Substitutions in a minibinder against ADP-ribose pyrophosphatase

The target was ADP-ribose pyrophosphatase from Priestia.

Target sequence: MERYVEQMRKKIGASSLFVPSAMIIVVNEENKVLLLHRKDTETWGLPSGAMELGETFEEAAARQLKEETGLTAHKLQFMDILSGEDYYFKYPNGDEVYNIISVFLAIDPYGSLQCNFKEAKKLSFFSQDNLPPLEKRTSKVLLKVGATILE

Starting binder: MSLREEIERLYREAERLAARLKDERSLLYRLVRLAIPVAKQPIDGDDEELREVIEAMRRMKRLLRRRIRRERR

All structures and outcomes here were computed, and none was measured in an experiment.

Step 1. Our calculations indicated that the binder substitutions Arg33Leu/Asp44Glu strongly disfavored complex formation. Position 33, in helix 2, only grazed target Gln128 before and after, while loop position 44 lost its faint touch on target Lys136. Elsewhere, binder Gln41 and Met60 lost packing while Pro37 and Val38 gained some. These small shifts did not explain so large a drop, and the starting design remained the parent.

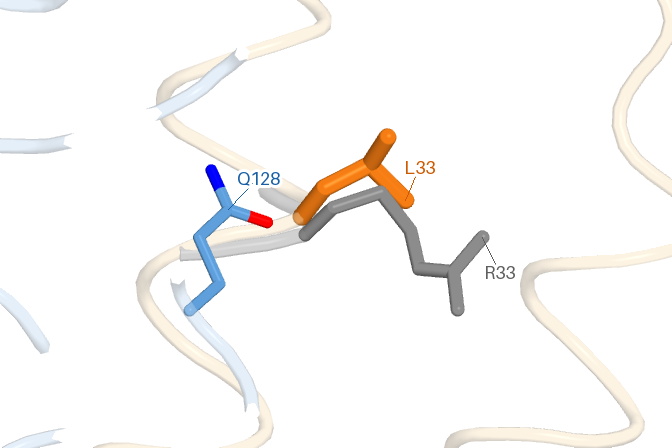
Arg33Leu beside target Gln128, with the old side chain gray, the new one orange and target residues blue. In every panel, a dashed line is a polar contact in that particular model; only those that persist from model to model count as bonds in the text.

Step 2. With Gln41Asp/Leu64Ala present, the binder's hold was predicted to loosen greatly, and no reliable pose emerged. In the parent, loop residue Gln41 hydrogen-bonded to the backbone of target Pro132 and Leu134, and Leu64 in helix 3 packed against target Leu150. Aspartate is shorter and cannot donate a hydrogen bond, and alanine offers little nonpolar surface, so either could have been responsible.

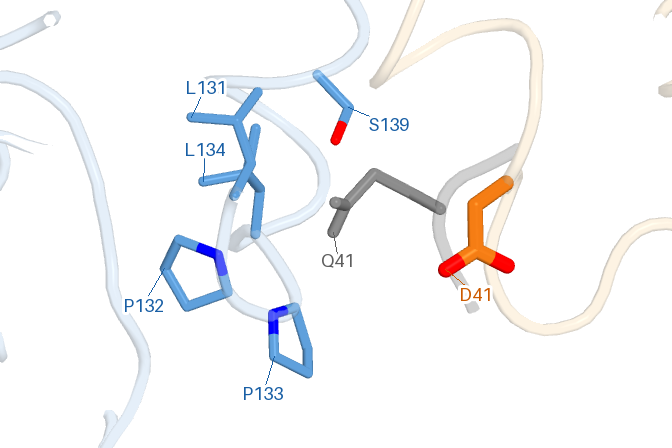
Gln41Asp with target Leu131, Pro132, Pro133, Leu134 and Ser139.

Step 3. When Leu31Tyr/Met60Thr was made, predicted recognition deteriorated sharply, and the binder could not be placed with confidence. Binder Leu31 in helix 2 had rested on target Leu105 and Ile149, and Met60 in helix 3 on target Gly146. Tyrosine may have been too bulky for that nonpolar patch, or threonine too short to cover the glycine.

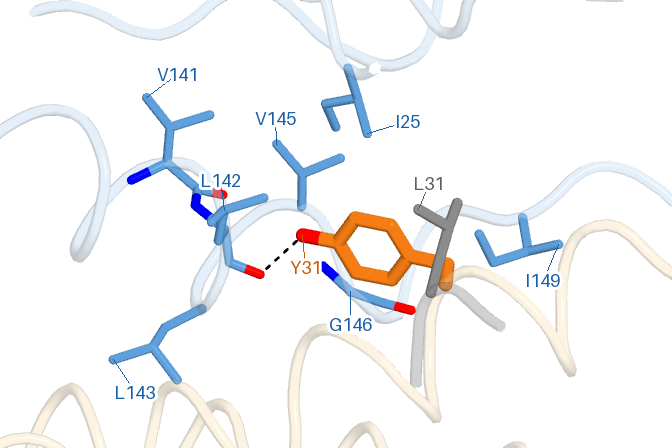
Leu31Tyr with target Ile25, Leu142, Val145, Gly146 and Ile149.

Step 4. The predicted effect of Pro37Met/Gln41Trp was much weaker binding. Binder Met37, in helix 2, kept the proline's contact with target Gln128 and added Leu131. Trp41, however, merely brushed target Leu131, giving up the glutamine's backbone hydrogen bonds and its packing on Pro133 and Leu134. New contacts from binder Leu34 and Met60 apparently did not compensate.

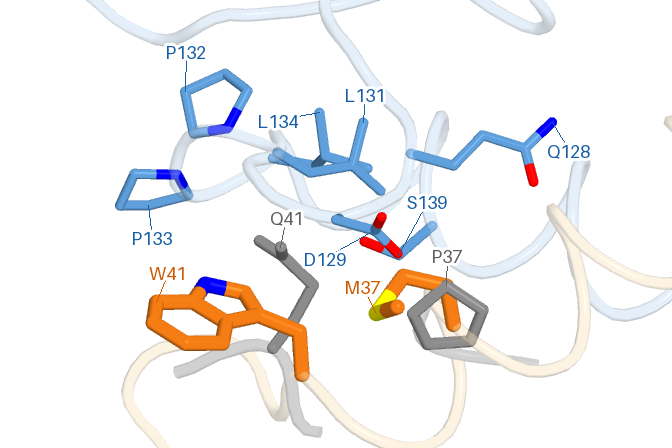
Gln41Trp and Pro37Met with target Gln128 and Leu131 through Leu134.

Step 5. Predicted affinity after Met57Glu/Leu64Phe was greatly reduced, with no dependable pose. In helix 3, binder Met57 had lain at the edge of target Leu143, and Leu64 against target Leu150. A charge near the first leucine or a rigid ring against the second could each have been unsuitable.

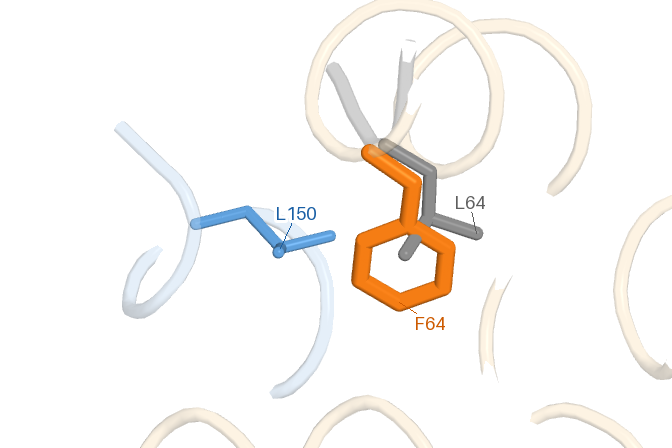
Leu64Phe, laid onto the earlier design's pose, beside target Leu150.

Step 6. Our calculations indicated that Leu31Ala/Leu63Met weighed heavily against complex formation. Binder Ala31 still reached target Ile149 but no longer Leu105. In helix 3, Met63 kept target Leu150 and Glu151 but lost Ala147, and binder Arg30 stopped packing on target Asn31. Thinner packing on both helices was a plausible cause.

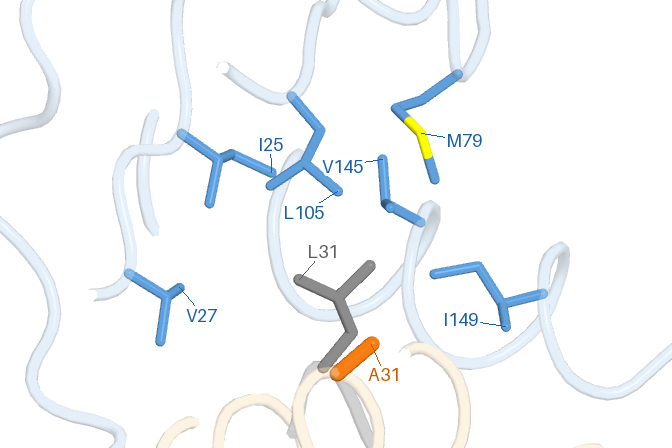
Leu31Ala with target Ile25, Val27, Met79, Leu105, Val145 and Ile149.

Step 7. With Leu31Asp/Glu49Leu in place, the modelled hold became far looser, and no credible complex formed. Aspartate put a charge where the binder had met nonpolar target Leu105 and Ile149, and burying an unpaired carboxylate is usually costly. Leucine at 49, in helix 3, also could not keep the salt bridge to target Lys136.

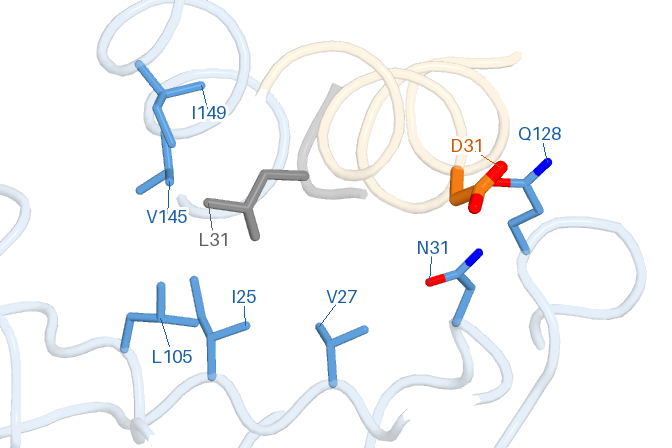
Leu31Asp, laid onto the earlier design's pose, with target Ile25, Val27, Leu105, Val145 and Ile149.

Step 8. Once Leu34Met/Leu64Asp was made, computed recognition fell steeply, leaving the pose uncertain. Binder Leu34, in helix 2, had sat among target Val33, Leu131 and Leu142. Methionine preserved the nonpolar character there but not the branched shape, whereas Asp64 brought a charge to the site facing target Leu150. Their effects could not be separated.

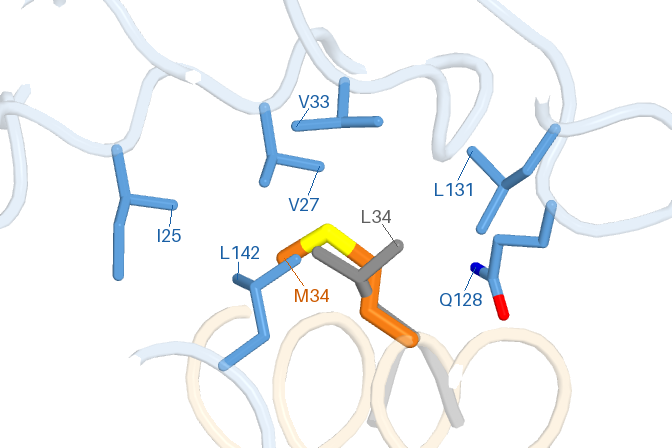
Leu34Met with target Val33, Gln128, Leu131 and Leu142.

Step 9. The predicted effect of Leu34Phe/Leu64Pro was far weaker binding, again without a trustworthy pose. Phenylalanine may have overfilled the space between target Val33, Leu131 and Leu142. Proline, which lacks a backbone amide hydrogen, may have distorted binder helix 3 where it met target Leu150.

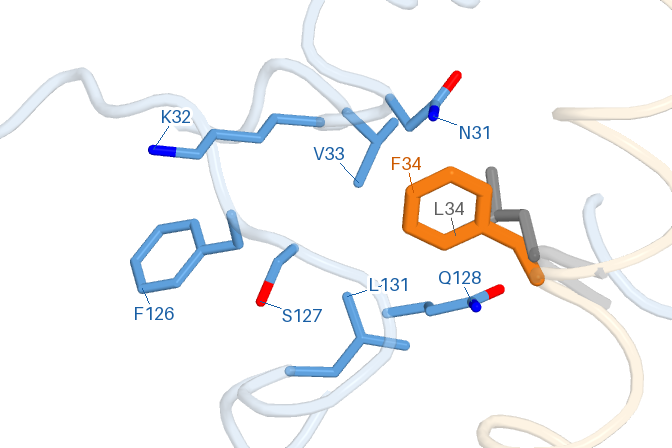
Leu34Phe with target Asn31, Val33, Phe126, Gln128 and Leu131.

Step 10. Modelled affinity after Ala39Lys/Leu63Tyr was much lower, and the binder found no convincing placement. Binder Ala39, in helix 2, had made no consistent target contact, while Leu63 had fitted against target Ala147, Leu150 and Glu151. Crowding by tyrosine was one possibility, though lysine could have disturbed the binder's own fold.

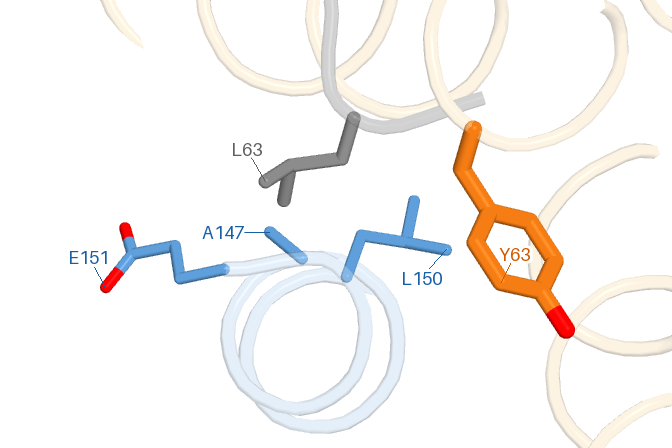
Leu63Tyr with target Ala147, Leu150 and Glu151.

Step 11. Our calculations indicated that Gln41Ile/Arg66Ser markedly disfavored the complex. Binder Ile41 packed against target Leu131 and Leu134, but its side chain could not hydrogen-bond to the target backbone. Position 66, in helix 3, had no lasting target contact in either form. As in step 4, nonpolar bulk seemed a poor replacement for the glutamine amide.

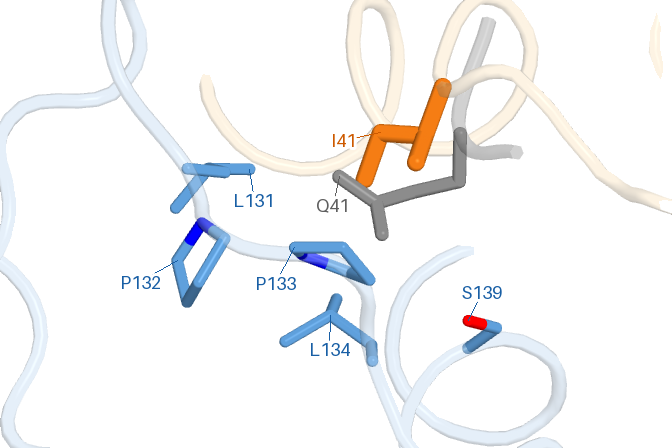
Gln41Ile with target Leu131, Pro132, Pro133, Leu134 and Ser139.

Step 12. With Met60Leu/Arg67Tyr present, the binder's hold was predicted to tighten. Binder Leu60 kept the contact with target Gly146 and extended it to Ala147, while Tyr67, further along helix 3, lay against target Leu150 as the arginine had. Binder Leu31 also gained target Val145. A branched leucine may have covered the small target residues better, and a ring may have suited Leu150, but neither was tested alone. This design became the parent.

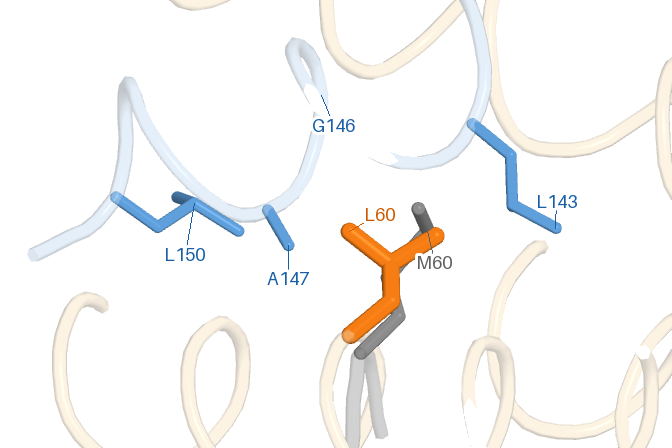
Met60Leu with target Leu143, Gly146, Ala147 and Leu150.

Step 13. When Leu34Glu/Tyr67Phe was made, predicted recognition worsened severely, and no reliable pose remained. Binder Phe67 retained a ring for target Leu150 and lacked only the hydroxyl. Glu34 introduced a charge at the site formed by target Val33, Leu131 and Leu142, making it the likelier cause.

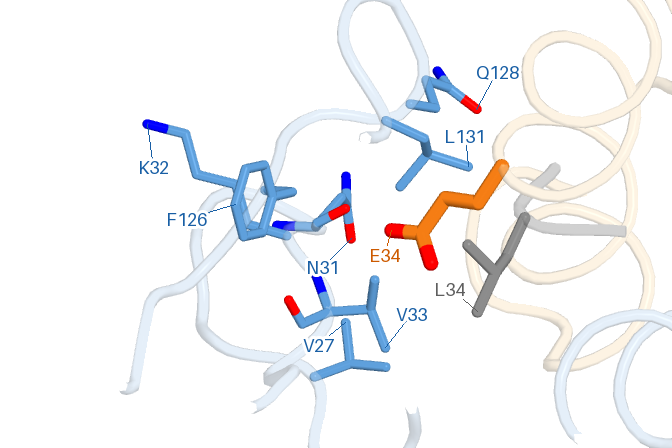
Leu34Glu with target Val27, Asn31, Val33, Gln128 and Leu131.

Step 14. The expected effect of Leu31Pro/Leu63Asn was binding neither stronger nor weaker. Binder Pro31 kept target Val145 but lost Leu105 and Ile149. Asn63 traded much of the leucine's packing for hydrogen bonds to target Glu151 and the backbone of Ala147, and binder Leu64 lost target Leu150. The new bonds may have offset these losses, although the contacts did not explain why a proline was tolerated in helix 2. Neither leucine was therefore indispensable, but the parent was kept.

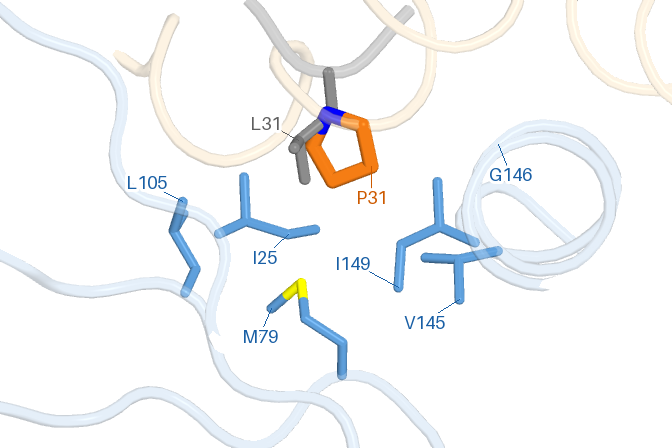
Leu31Pro with target Leu105, Val145, Gly146 and Ile149.

Step 15. Computed affinity after Leu28Asp/Glu52Asp was sharply reduced. Binder Asp28, in helix 2, still lay against target Ile149 and Leu150, now pressing a charge onto nonpolar side chains. Asp52, in helix 3, stayed near the like charge of target Asp86. Binder Leu31 lost target Val145 and Leu64 lost Leu150, consistent with the charge at 28 unsettling that patch.

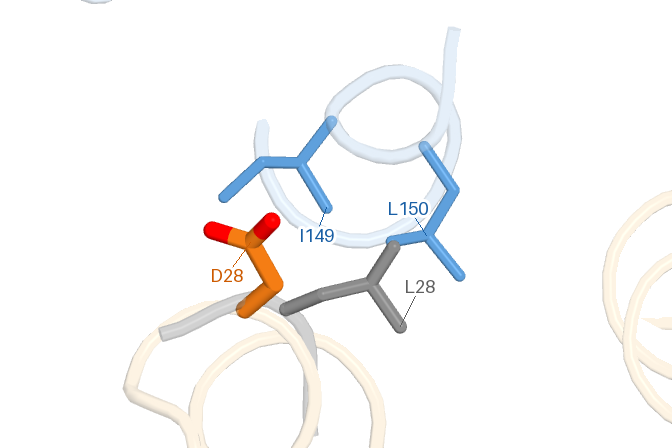
Leu28Asp with target Ile149 and Leu150.

Step 16. Our calculations indicated that Arg30Lys/Ala35Ser favored complex formation. In helix 2, binder Arg30 had hydrogen-bonded to the backbone of target Val27. Lys30 still packed against Val27 but bonded instead to target Asn31 and the backbone of Asn28. Binder Ala35 had touched target Leu143, whereas Ser35 hydrogen-bonded to the backbone of target Leu142 and Gly146. Binder Val32 gained target Gly146, and Val38 and Val53 gained Leu143. A small hydroxyl plausibly added bonding without crowding, though the benefit belonged to the pair. This design became the parent.

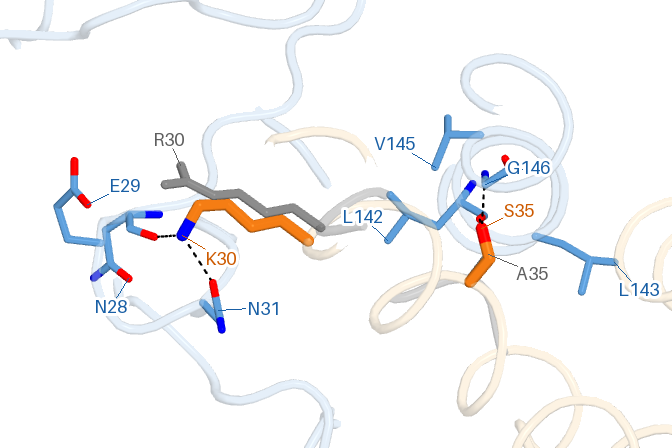
Arg30Lys and Ala35Ser with target Asn28, Asn31, Leu142, Leu143 and Gly146.

Step 17. With Leu28Ala/Asp44Gly present, the predicted hold stayed about the same. Binder Ala28 only skimmed target Ile149 and Leu150, but neighboring Leu27 picked up Ile149, perhaps compensating. Position 44 had no stable target contact either way. Set beside step 15, this suggested that position 28 tolerated lost bulk better than added charge. The parent was retained.

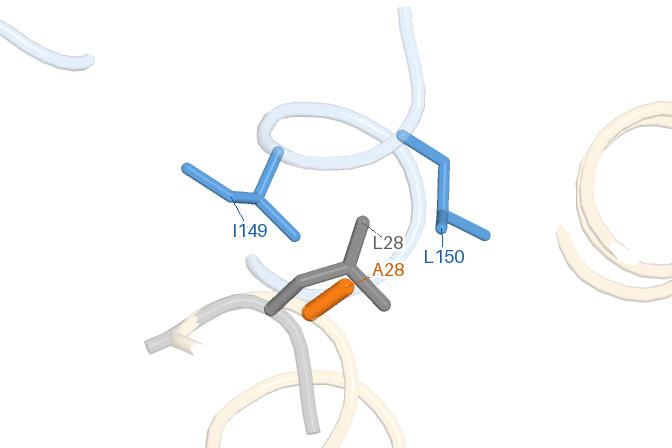
Leu28Ala with target Ile149 and Leu150.

Step 18. When Glu49Asn/Arg59Ser was made, modelled recognition continued essentially unaltered. Binder Asn49 lost the salt bridge to target Lys136. Ser59, also in helix 3, lost the bridge to target Glu151 and only grazed Ala147. These ion pairs apparently contributed little, as is common for those exposed to water, which pointed to Asp31 as the likelier culprit in step 7. The parent was unchanged.

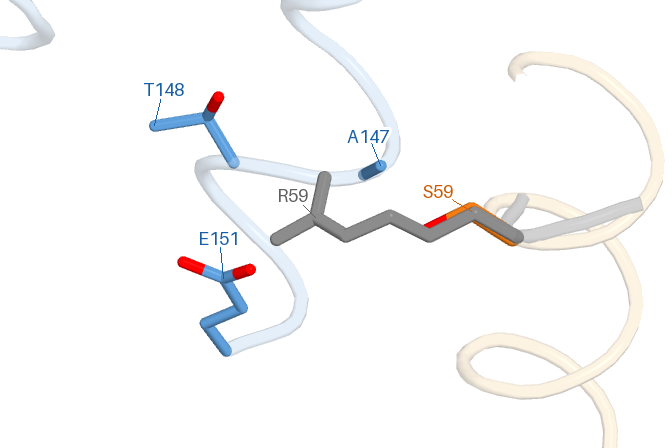
Arg59Ser with target Ala147, Thr148 and Glu151.

The best design overall came from step 16 and carried Arg30Lys/Ala35Ser/Met60Leu/Arg67Tyr. It was predicted to bind better than the starting design, with a confidently modelled interface.

Final binder: MSLREEIERLYREAERLAARLKDERSLLYKLVRLSIPVAKQPIDGDDEELREVIEAMRRLKRLLRRYIRRERR

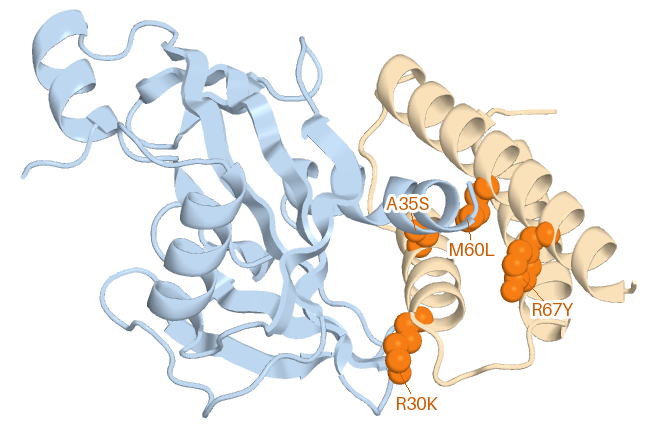
The whole final complex, with the target pale blue, the binder pale orange and side chains that differ from the start as orange spheres.

The predictions favored covering the target's nonpolar surface with moderately sized nonpolar side chains: binder Leu34 among target Val33, Leu131 and Leu142, Leu31 on Leu105, Val145 and Ile149, Leu60 over Gly146 and Ala147, and Leu63, Leu64 and Tyr67 along Leu150. Every variant that replaced Leu34 or Leu64 fared much worse, while positions 31 and 63 accepted proline and asparagine together.

They also favored polar groups that reached the target backbone: binder Gln41 at target Pro132 and Leu134, Ser35 at Leu142 and Gly146, and Lys30 at Asn28. The salt bridges from binder positions 49 and 59, and the bulk at 28, appeared dispensable. The changes to avoid were acidic residues at 28, 31, 34 or 64, aromatic rings at 31, 34, 63 or 64, and loss of the amide at 41. Because substitutions always came in pairs, each single-position preference remained an inference.